Mutating a minibinder against a PadR family regulator

A helical tyrosine, able both to pack and to form hydrogen bonds, stands out in the binding site of the target, a PadR family transcriptional regulator from Bacillota. Its helix also carries a proline and glycines, and neighbouring strands add charged side chains. All structures and binding effects described here are computed, not measured.

Target sequence: MGGKSRGPLTEPMFYVLMSFLKRDMCGTEITEFVERRTGGRVRLGPGTLYTLLGKFQDEKLIEETEVDGRKRTYHLTSKGRSVYQEELDRLRQCVQDADEEELP

Starting binder: EAKLTKEEYQEFMDFFKELQEEFPIFKEFDAEALGIEIPDDIEFFLNVLKMFLGDDEDISEEDFKEAMEKINKYKEKVEKLKKKKKLLQ

Predicted structure:
Amino acid sequence: MGGKSRGPLTEPMFYVLMSFLKRDMCGTEITEFVERRTGGRVRLGPGTLYTLLGKFQDEKLIEETEVDGRKRTYHLTSKGRSVYQEELDRLRQCVQDADEEELP
Amino acid sequence: EAKLTKEEYQEFMDFFKELQEEFPIFKEFDAEALGIEIPDDIEFFLNVLKMFLGDDEDISEEDFKEAMEKINKYKEKVEKLKKKKKLLQ
Repeated sequence: MGGKSRGPLTEPMFYVLMSFLKRDMCGTEITEFVERRTGGRVRLGPGTLYTLLGKFQDEKLIEETEVDGRKRTYHLTSKGRSVYQEELDRLRQCVQDADEEELP
Repeated sequence: EAKLTKEEYQEFMDFFKELQEEFPIFKEFDAEALGIEIPDDIEFFLNVLKMFLGDDEDISEEDFKEAMEKINKYKEKVEKLKKKKKLLQ
């Protein structure tokens, strides 16, 4: 509870972490994933995206993979996956609470 | 924690505008990210620019090297100024 929980993610943060679940990603691939996954509801400009990636890197939620050339790809660390999972669990509980309140 | 002074922010914005004029790829950086949140740490934002630069597939090797060098030079300047500020307290 204490030092482990960071609280809710913003919606863009949640979808950016989600983009890494199946493979490593670069910035343009993340933008495309989030646009497609949300049907355009969440859109990321480069400034917003790379600021989030920088913060995630500083927090060790993602890290660069070694690649030839200049292109940077990132992979989701075990800590990053845990952060994603905590938010997913929180959202599931919110839905469950609402469903139960709406029961007759 | 350490907020930028107005002068430090303006110097960074001047650097960034010059960078955009010299290397148009940085014009794709949305001004809203800069205007919505003033960076607490210029060095952090310079690293963000380097991450963005690394993903551009269209920039020539010469322009990439020049842009990276210009960013790194400014980073060194910022680091020297931070040390100077500590001594003035």

Binder helix 3 lays F44, V48, M51 and F52 along the target helix from P46 to D58, and binder D55 hydrogen-bonds to that tyrosine, Y50. Binder E57 and E61 form salt bridges with target K71 and R70. Each mutant is compared with the current lead, initially this design.

The mutant A2K/A33L/F44Y is a poorer predicted binder. Binder F44 lies against target T51, G54, K55 and D58, while the two loop alanines make no lasting contact. The added hydroxyl may fit badly there, but the mutant cannot be placed reliably on the target, and no single mutation can be blamed.

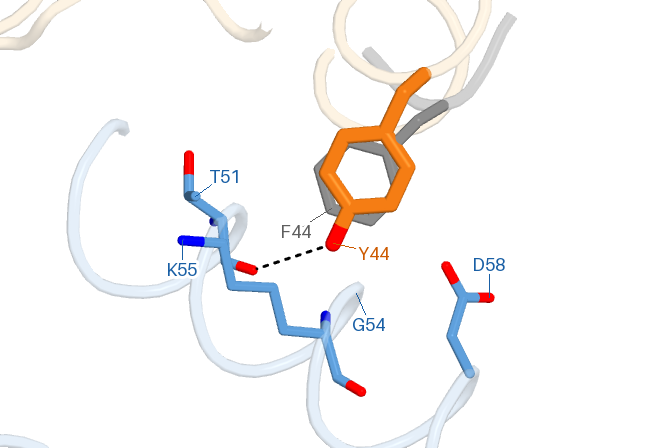
F44Y beside target T51, G54, K55 and D58, with the old side chain gray, the new one orange and target residues blue. Dashes in these pictures mark polar contacts in a single prediction; a bond that most other predictions lack is treated as absent in the text.

V48M/F52Y/D55I, all in helix 3, reduces predicted binding. Each original residue touches target Y50, and binder D55 also hydrogen-bonds to the backbone of target G27. Isoleucine cannot make such side-chain bonds, and the other replacements add bulk. Either could matter, but the mutant's placement is uncertain.

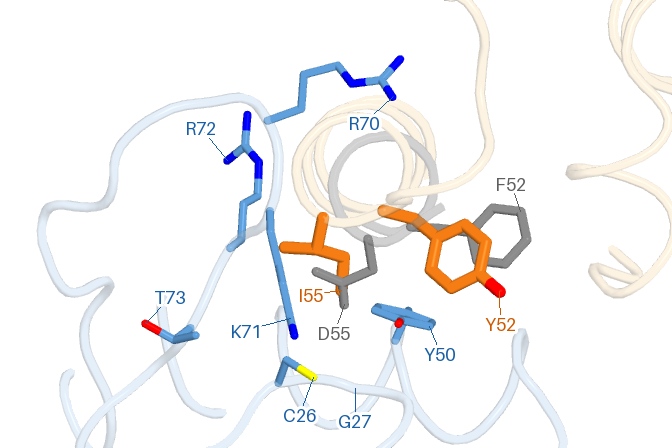
D55I and F52Y laid onto the earlier pose, near target G27, Y50 and R72.

For F29S, the predicted effect is negative. This binder loop phenylalanine covers target P46 and G47, whereas serine keeps no steady contact. The binder shifts, its F44 leaving target T51, G54 and K55 for G47 and Y50, which suggests that the loop's ring helps hold helix 3 in register.

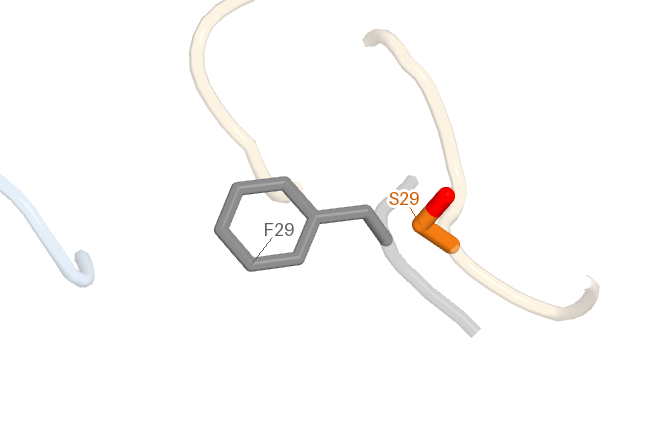
F29S, with the old binder laid onto the new pose.

G54R, in binder helix 3, greatly improves predicted binding and gives a new current lead. Glycine offers only a backbone hydrogen bond to target K71. Arginine forms a salt bridge with target E64 and lies along R72. These gains apparently outweigh the like charge of R72 and the loss of hydrogen bonds from binder D55 and S60 to target G27 and R70.

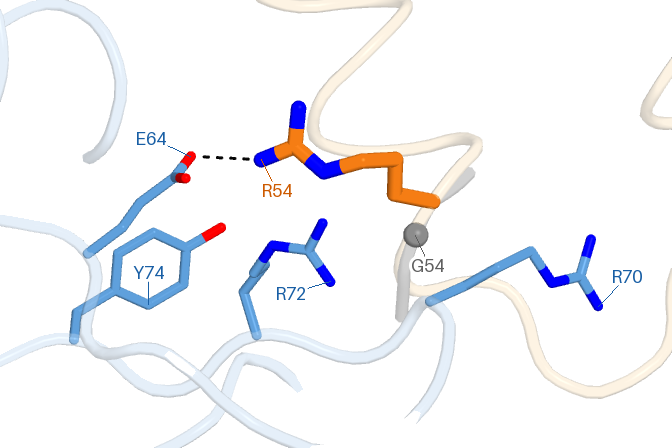
G54R among target E64, R70, R72 and Y74.

E18K/A33E is predicted to be beneficial, and both mutations are carried forward. Binder position 18 is in helix 1 and position 33 in a loop. Neither touches the target steadily before or after, so the contacts do not explain the gain.

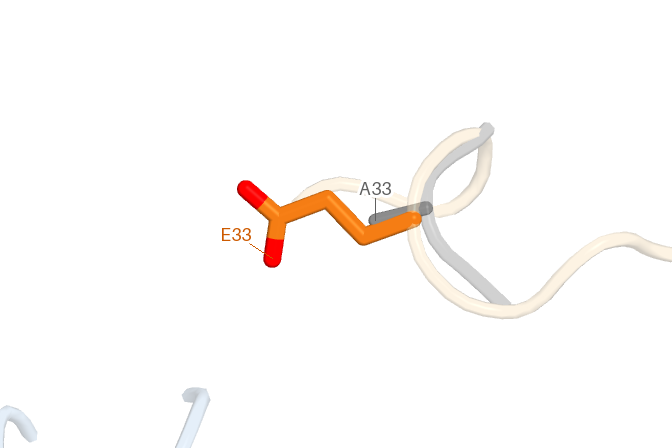
A33E, with no target residue close enough to draw.

With D56T, predicted binding is essentially unchanged, and the current lead stays. Either side chain at this binder loop position only grazes target R70, so there seems little to gain or lose.

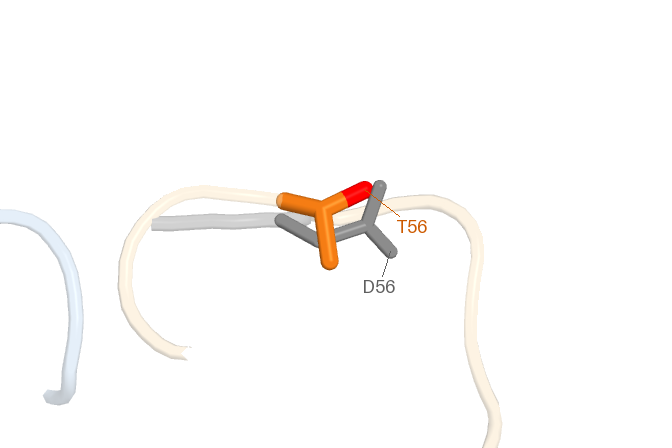
D56T, with no target residue near enough to show.

M51T/F52W/D55L is predicted to be strongly deleterious. In the current lead, binder M51 nestles among target Y50, L53, G54 and Y74, and binder F52 meets target P46 and Y50. Binder D55 hydrogen-bonds to target Y50, Y74 and the R72 backbone. No dependable arrangement emerges for the mutant, plausibly because it alters the packing and removes the carboxylate at once.

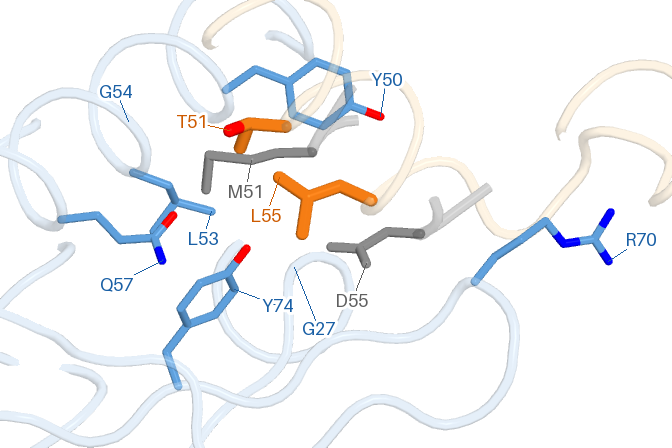
D55L and M51T near target Y50, L53, G54 and Y74.

F29L makes a poorer predicted binder. The phenylalanine now rests on target G47 and Y50, while leucine reaches only P46. Binder E33 gains contacts with target G45 and G47, but binder E28 leaves target P46 and binder D55 loses its bond to target Y74. Hydrophobicity alone seems not to replace the ring.

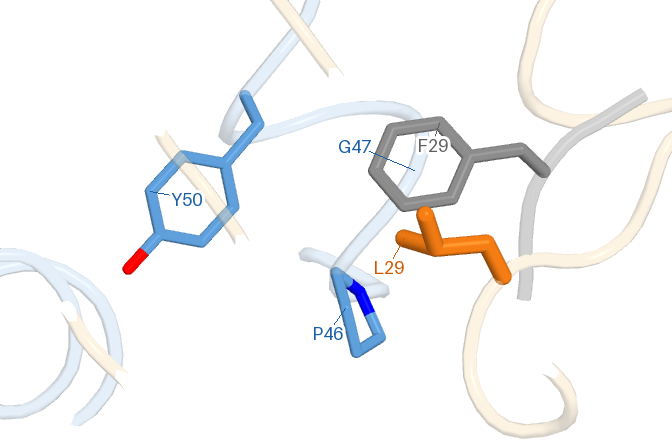
F29L beside target P46, G47 and Y50.

R54M is predicted to be harmful. Methionine preserves the arginine's packing against target R70 and R72 but cannot pair with E64, and the bond from binder D55 to target Y74 disappears. The charged tip therefore appears to contribute beyond the long stem.

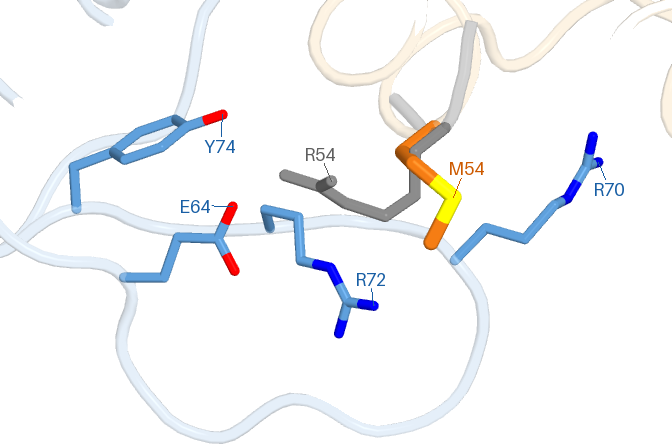
R54M with target E64, R70, R72 and Y74.

The predicted effect of F29M/R54Y is strongly negative. Methionine trades target G47 and Y50 for P46, and tyrosine lies against target R70 and R72 without the E64 salt bridge. Binder D55 loses its bonds to target R72 and Y74, and new bonds from binder E33 to target T48 evidently do not compensate. Each mutation's share is unknown.

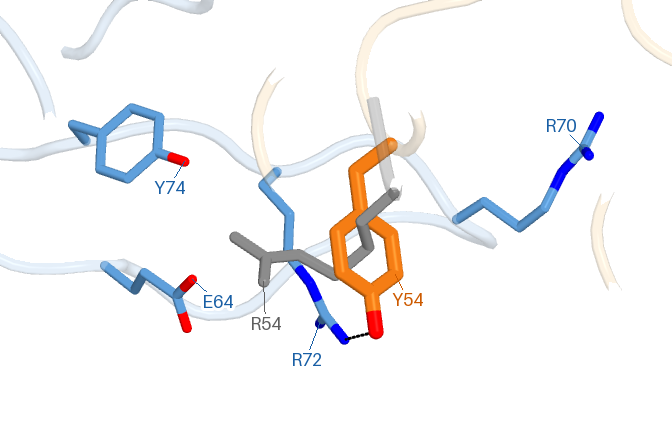
R54Y next to target E64, R70, R72 and Y74.

Predicted binding is sharply reduced by M51A. Methionine fills the space among target Y50, L53, G54 and Y74, whereas alanine merely brushes the two tyrosines. Binder F29, R54 and D55 also lose their links to target Y50, E64 and Y74, respectively, suggesting that the methionine seats the surrounding interface.

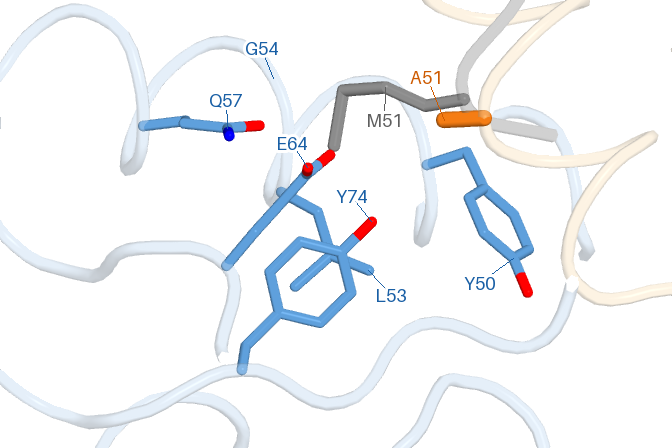
M51A amid target Y50, L53, G54 and Y74.

D55E yields a far poorer predicted binder. Glutamate still bonds to target Y50, but it reaches the G27 backbone in place of Y74 and the R72 backbone. Binder F29 also comes off target Y50, and binder R54 off target R72. With the charge conserved, the extra methylene is the likely problem, since hydrogen bonds depend closely on distance and angle.

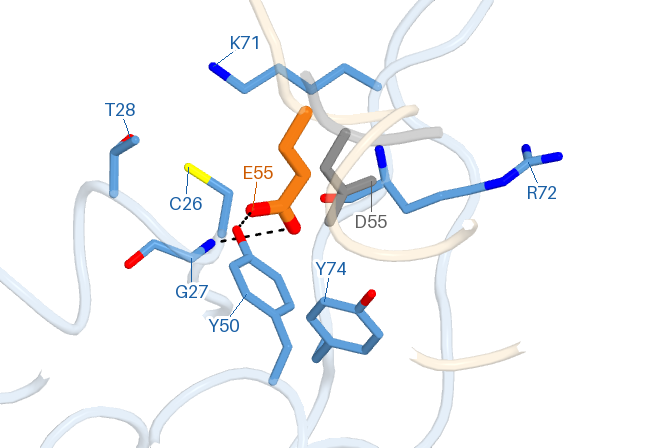
D55E near target G27, Y50, R72 and Y74.

R54D is predicted to be deleterious. Aspartate forms a salt bridge with target R72, replacing the arginine's bridge to E64, while binder M51 loses target Y50 and binder D55 its bond to target Y74. This patch offers both charges, but pairing with E64 seems to suit the neighbouring contacts better.

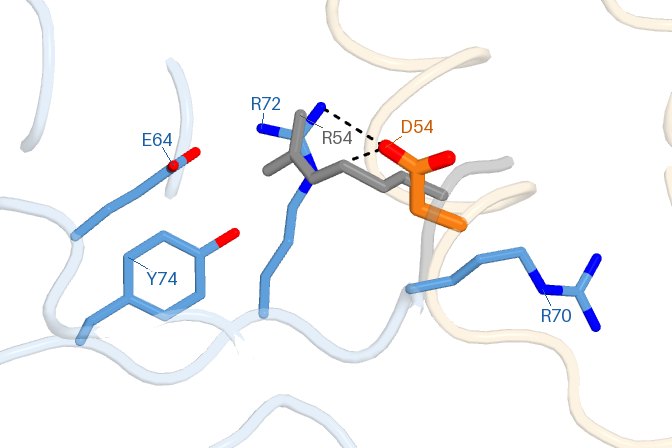
R54D among target E64, R70, R72 and Y74.

F29N/L34V/F52W is predicted to be very harmful. Asparagine only skims target G47 and gives up Y50, valine loses the binder loop's faint touch on target T51, and tryptophan keeps the phenylalanine's partners, target P46 and Y50. Losing the ring at binder position 29 would fit the earlier results, though the other mutations may contribute.

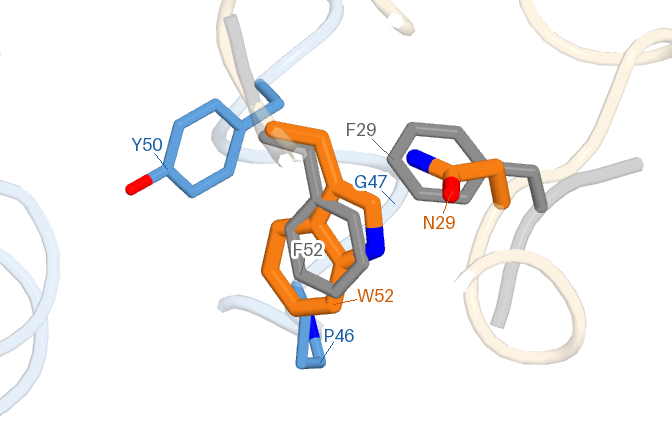
F52W and F29N beside target P46, G47 and Y50.

Q10K/K18E/E37K has a negative predicted effect. These binder positions, two in helix 1 and one in a loop, lack lasting target contacts in either form. The set reverses the charge introduced earlier at position 18, but the contacts offer no explanation.

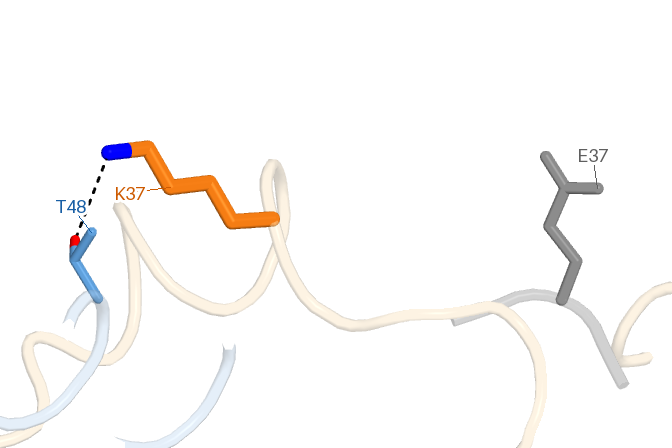
E37K near target T48, with the old binder laid onto the new pose.

F26L/A31P/L34V is a better predicted binder and becomes the current lead. Binder position 26 in helix 2 and loop position 31 stay clear of the target, and valine, like leucine, just grazes target T51. Nearby, binder F29 adds target P46, and binder E33 touches and hydrogen-bonds to target T48. The mutations may together reshape the loop, though none is tested alone.

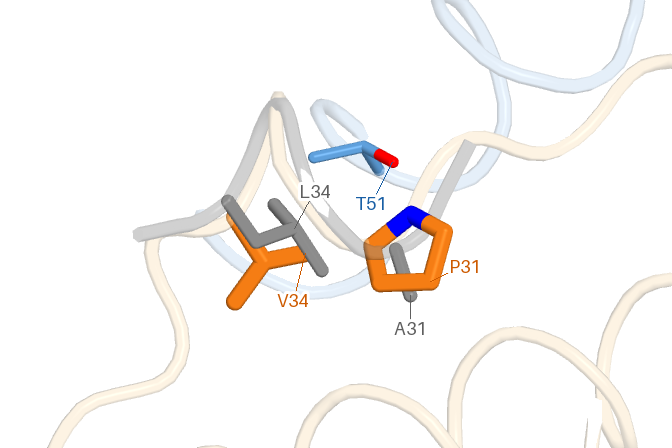
L34V and A31P with target T51.

This last mutant is the best design overall and a far better predicted binder than the start. It carries E18K/F26L/A31P/A33E/L34V/G54R.

Final binder: EAKLTKEEYQEFMDFFKKLQEEFPILKEFDPEEVGIEIPDDIEFFLNVLKMFLRDDEDISEEDFKEAMEKINKYKEKVEKLKKKKKLLQ

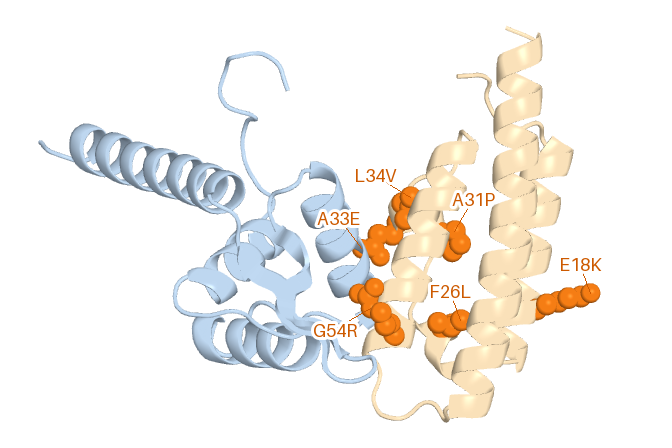
The final complex, with the target pale blue, the binder pale orange and side chains that differ from the start as orange spheres.

The predictions favor a binder that surrounds target Y50 and reaches the adjacent strands. On the binder, that means phenylalanine at 29 over target P46, G47 and Y50, and a long hydrophobic methionine at 51. They also favor arginine at 54 to pair with target E64, and a short aspartate at 55 to bond with target Y50, Y74 and the R72 backbone. Binder F44, V48 and F52 complete the hydrophobic face, although they are only mutated in combinations. Binder glutamates 33, 57 and 61 meet target T48, K71 and R70, the latter two pairings untested by mutation. The changes to avoid, by these predictions, are removing the ring at 29, truncating 51, giving up the positive charge at 54 and lengthening 55.